# Designing a nanobody against a DUF3015 protein

The target is a DUF3015 domain-containing protein from Gammaproteobacteria, possibly one domain of a longer chain.

Target sequence: MRTWFFVLIIAVTCGLSLPTEARQKGGRVQLVESNFEYIIQTLATADLAAGRCQHAIGSGDNAEQLSEVTLATLINIRDSSLSENVRVTLFNGTLQRARDPQFQQTFQASYCEPNNMVDLTGKVLEINDAVNRETR

Starting nanobody (VHH), numbered sequentially rather than by an antibody scheme: QVQLQESGGGLVQAGGSLRLSCAGSGRTDSITLVAWFRQAPGKEREFVSSIFRRSGSTVYRDSVKGRFTIARDNAANAVYLQMNSLKPEDTAVYYCAALRRIAGLEYWGQGTQVTVSS

The site lies mainly on two helical stretches of the target, Asp61 to Asn76 and Pro114 to Asn132, with loop residues such as Gln24 and Arg136 nearby. All structures and binding outcomes here are computed, not measured. Each design is built on, and compared with, the best so far, called the working design.

## CDR3 and CDR1 at the helices

What does Y107V do in CDR3? Predicted binding is greatly reduced. The binder's Tyr107 only grazes target Arg136, yet with valine the complex cannot be modelled reliably. That slight contact does not explain the loss; the ring may instead support the loop's shape.

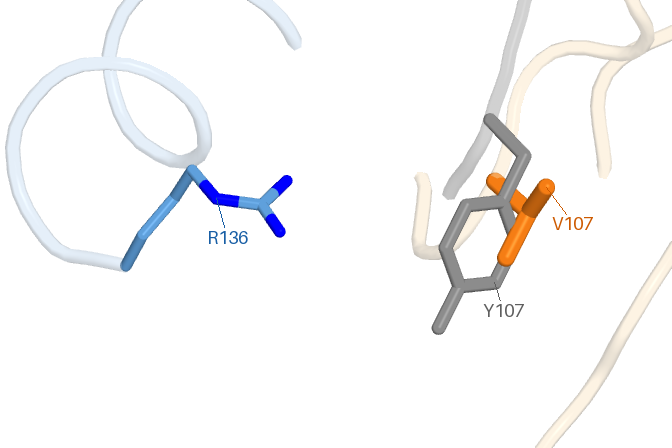
Y107V near target Arg136, with the old side chain in gray, the new one in orange and target residues in blue. These views use one predicted model apiece and draw its polar contacts as dashes; the text counts only contacts that most of the models share.

How does L33Y fare in CDR1? It ranks far worse. The binder's Leu33 rests against target Gln65, while the tyrosine version yields no dependable pose. A larger, more polar ring may be harder to accommodate here.

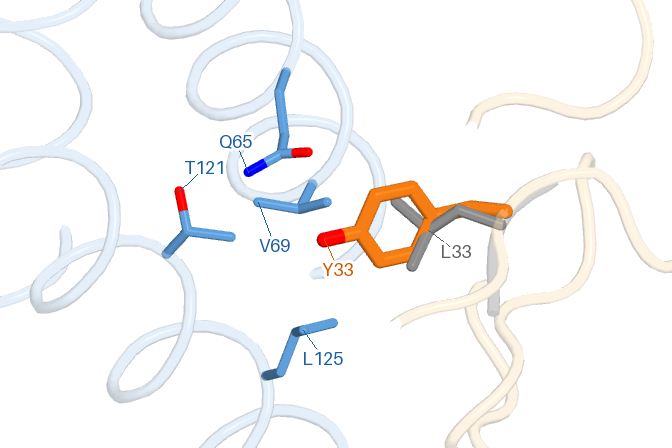
L33Y with target Gln65, Val69, Thr121 and Leu125.

What follows from E106L in CDR3? Predicted binding is greatly improved, and this becomes the working design. The binder's Glu106 hardly reaches target Asn132, whereas leucine packs against target Leu125 and Asn128 and hydrogen-bonds through its backbone to Asn132. An uncharged, hydrophobic side chain probably suits Leu125 and avoids repulsion from the acidic helix. Elsewhere, binder Thr32 and Ser57 gain hydrogen bonds to target Glu68 and Glu64, respectively.

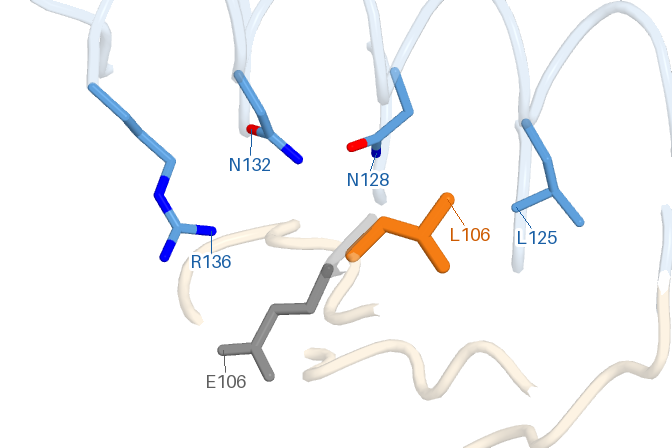
E106L with target Leu125, Asn128, Asn132 and Arg136.

## CDR3 position 99

What happens with L99I? The substitution is expected to hurt considerably. The binder's Leu99 sits against target Val69 and Ala72; isoleucine keeps Ala72 but trades Val69 for Leu125. Binder Phe47 also loses its packing on target Gly122. Branching closer to the backbone seems to fit this hydrophobic patch less well.

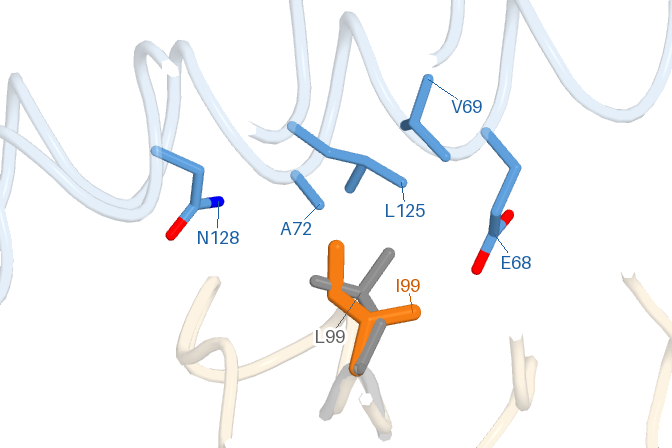
L99I with target Glu68, Val69, Ala72, Leu125 and Asn128.

And with L99V? This is a much poorer predicted binder. Where leucine packs on target Val69 and Ala72, valine only brushes Ala72 and Leu125, and binder Phe47 again loses target Gly122. Valine shares isoleucine's early branch and probably lacks the reach as well.

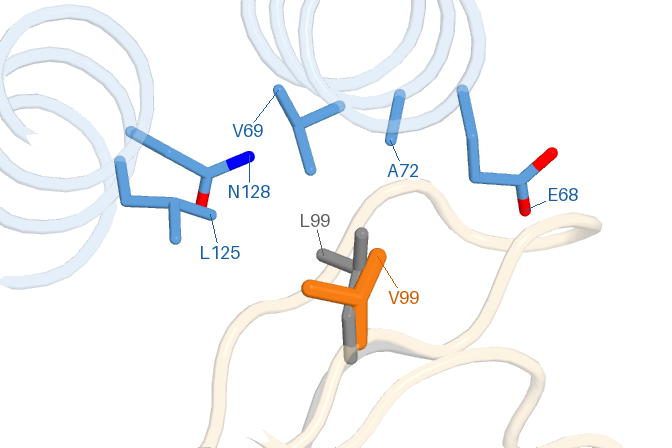
L99V with target Glu68, Val69, Ala72, Leu125 and Asn128.

## The loops around target Gln65 and Glu68

How does T32S+T58H, spanning CDR1 and CDR2, compare? It ranks better and becomes the working design, retaining E106L. Binder Ser32 keeps threonine's hydrogen bond to target Glu68, and His58, like the threonine before it, scarcely touches target Asp61 and Gln65.

The contacts change at their neighbors. Binder Ser50 adds a backbone hydrogen bond with target Gln65, Val59 reaches target Val118, and Ser57 exchanges hydrogen bonds to target Glu64 and Gln65 for one to Asp61. CDR2 may settle differently, but neither substitution can be credited alone.

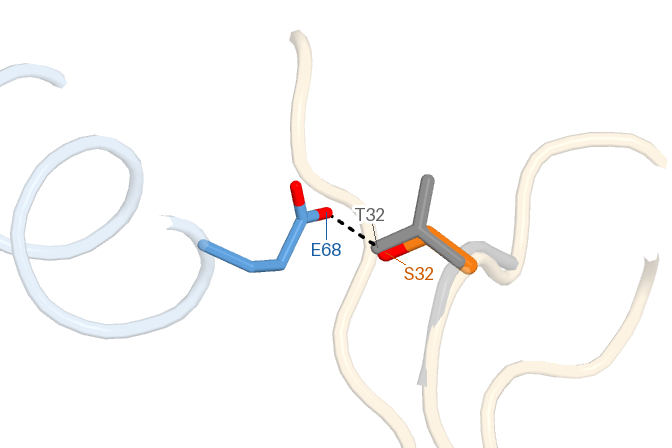
T32S with target Glu68.

What is the effect of R101Y+L105S in CDR3? Predicted binding is reduced. The binder's Arg101 packs against target Glu68 and forms a salt bridge with it, while neutral tyrosine barely meets it. Binder position 105 stays peripheral, near target Asn76, Asn128 and Asn132, with either side chain. The lost charge pair is a plausible cause, though the substitutions are not separated.

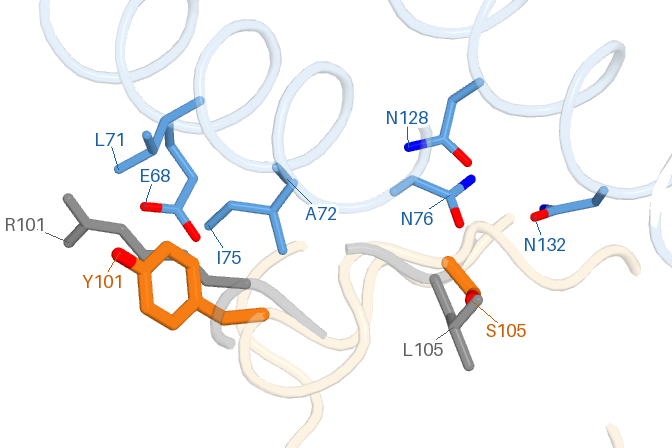
R101Y+L105S with target Glu68, Ala72, Asn76, Asn128 and Asn132.

What does S50I do in CDR2? It is expected to hurt badly. The binder's Ser50 makes both side-chain and backbone hydrogen bonds with target Gln65, and isoleucine leaves no credible model of the complex. Either added bulk or the missing hydroxyl could be responsible.

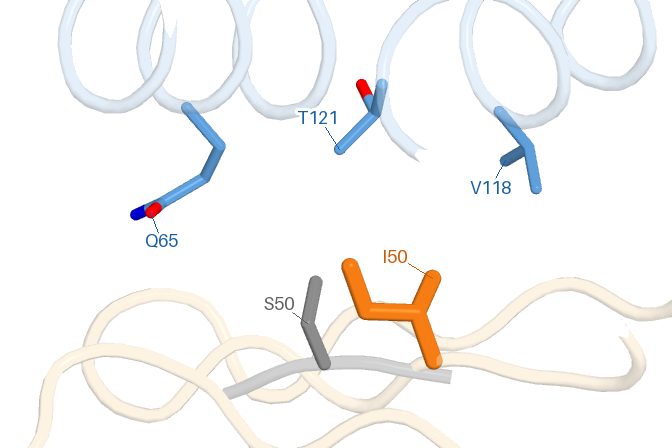
S50I with target Gln65, Val118 and Thr121.

What about S50G? Predicted binding is essentially unchanged, so serine stays. Glycine gives up the side-chain hydrogen bond to target Gln65 but keeps the backbone one. The hydroxyl therefore looks dispensable, which suggests that isoleucine's problem is size.

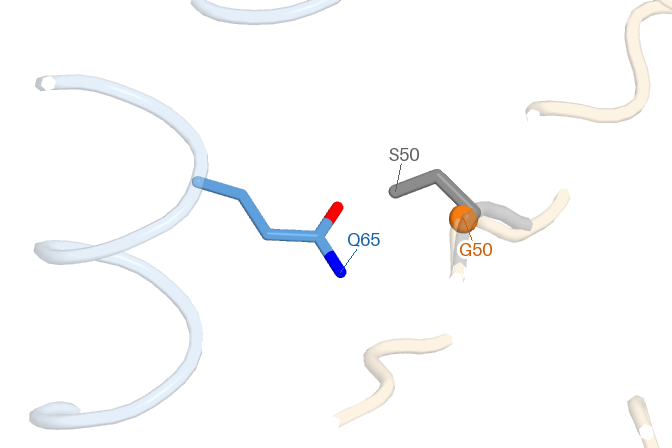
S50G with target Gln65.

## The CDR3 tip and CDR2 position 52

How does A103S fare? It ranks about the same and is not carried forward. At this binder position, alanine and serine both only skim target Ile75 and Asn76, and the added hydroxyl finds no partner on the target.

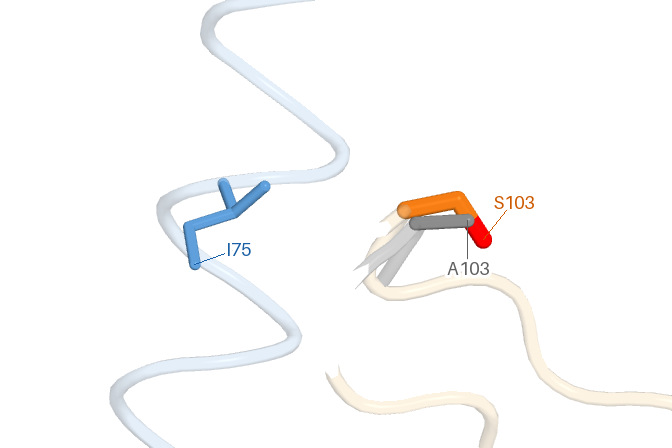
A103S with target Ile75.

What comes of F52L? Predicted binding holds level, and phenylalanine is kept. The binder's Phe52 lies against target Glu64, Gln65 and Glu68, and leucine retains both glutamates. Binder Arg61 loses its salt bridge to target Asp119, while binder Glu44 gains packing on target Gly26 and Gly27. Hydrophobic cover for the glutamates' carbon chains seems sufficient without a ring.

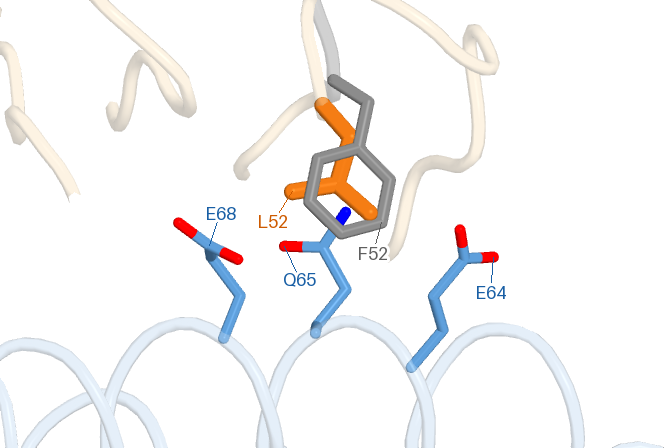
F52L with target Glu64, Gln65 and Glu68.

What does G104M do? It ranks far worse. The binder's Gly104 makes a backbone hydrogen bond with target Asn128. Methionine preserves it and adds packing on target Ala72, Ile75 and Asn76, although binder Ser50 loses its backbone bond to target Gln65. The contacts do not readily explain so large a drop; the loop may need glycine's flexibility or small size.

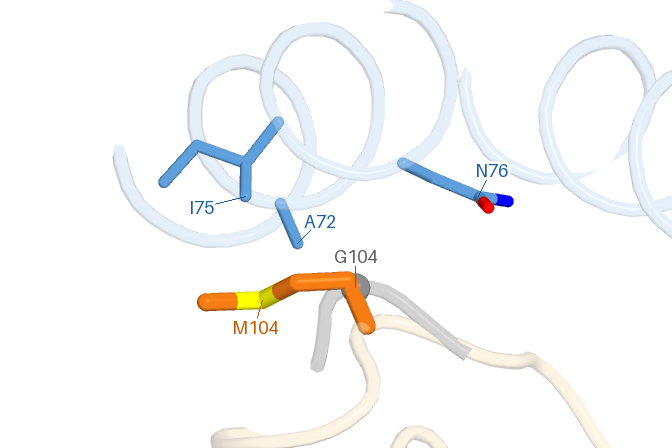
G104M with target Ala72, Ile75 and Asn76.

How does F52L+L105R compare? Predicted binding is about unchanged, and neither substitution is kept. Binder Leu52 again holds target Glu64 and Glu68 while releasing Gln65. Arg105 turns leucine's marginal contacts into hydrogen bonds with target Asn132 and Thr135. Since F52L alone is also neutral, these bonds seem to add little, perhaps because water competes for them at the edge of the site.

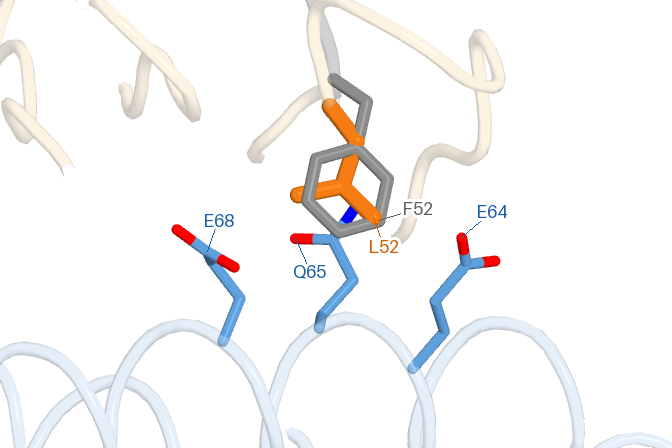
F52L with target Glu64, Gln65 and Glu68.

## Packing across the two helices

What happens with L99F+G104L? Predicted binding falls sharply. The binder's Leu99 packs on target Val69 and Ala72 and its Gly104 bonds to target Asn128, but the altered loop has no trustworthy pose. Both substitutions add bulk, so crowding is plausible, though either could be the cause.

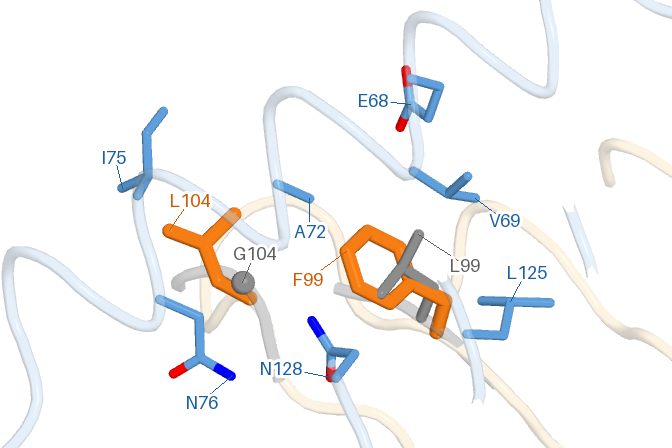
L99F+G104L with target Val69, Ala72, Ile75, Asn76, Leu125 and Asn128.

What is the result of L33Y+L106N? It is a far poorer predicted binder. Binder Tyr33 does find a pose here, keeping leucine's packing on target Gln65 while adding a hydrogen bond to it and contact with Val69. Binder Asn106 still touches target Leu125 and adds hydrogen bonds to that residue's backbone, Asn128 and Asn132.

Meanwhile, binder Arg45 loses its salt bridges to target Glu126 and Asp129. The new polar contacts may not repay the cost of shedding water, but L33Y ranks far worse on its own, so the share due to L106N is unknown.

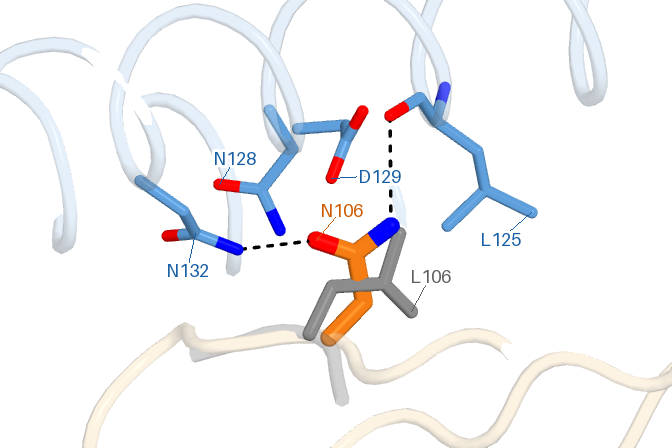
L106N with target Leu125, Asn128, Asp129 and Asn132.

How does L99I fare with T32S+T58H now present? It ranks worse, by a smaller margin than before. Isoleucine again keeps target Ala72 and exchanges Val69 for Leu125. The repeated pattern suggests that leucine's reach toward Val69 matters.

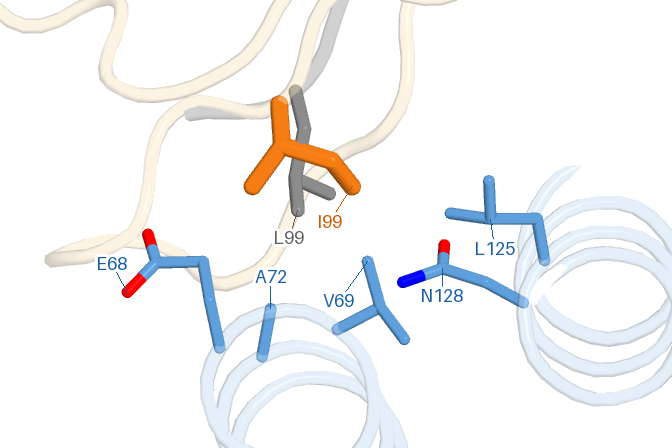
L99I with target Glu68, Val69, Ala72, Leu125 and Asn128.

## What the target wants from a binder

The best design carries T32S+T58H+E106L. It ranks far better than the starting nanobody, and its interface is predicted with confidence.

Final sequence: QVQLQESGGGLVQAGGSLRLSCAGSGRTDSISLVAWFRQAPGKEREFVSSIFRRSGSHVYRDSVKGRFTIARDNAANAVYLQMNSLKPEDTAVYYCAALRRIAGLLYWGQGTQVTVSS

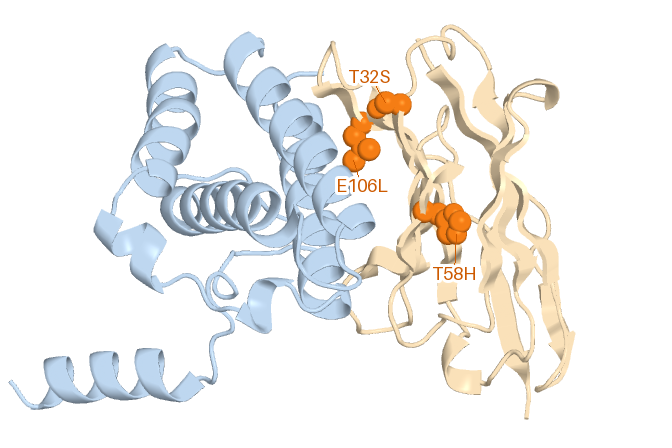
The final complex, with the target in pale blue, the binder in pale orange and side chains that differ from the start as orange spheres.

The predictions favor leucine at two binder positions: 106, against target Leu125, and 99, against target Val69 and Ala72. Around target Gln65, they favor binder Leu33, a small residue at 50, and phenylalanine or leucine at 52. Target Glu68 appears well served by a positive charge at binder position 101 and a small hydroxyl side chain at 32. Binder Gly104 and Tyr107 are best retained, possibly for loop shape, while 103 and 105 tolerate some change.

The nanobody's framework also carries the modelled interface, though no substitution tests it. Its Phe37 and Phe47 cover the target helix from Val118 to Leu125, Arg45 pairs with target Glu126 and Asp129, and Arg61 pairs with target Asp119. Trp108, just after CDR3, also binds to target Asp129 in the model.

The predictions disfavor glutamate at binder position 106, isoleucine or valine at 99, tyrosine at 33, valine at 107, and bulk at 50 or 104. Extra contacts alone do not ensure better predicted binding; on this target, side-chain shape appears to matter more.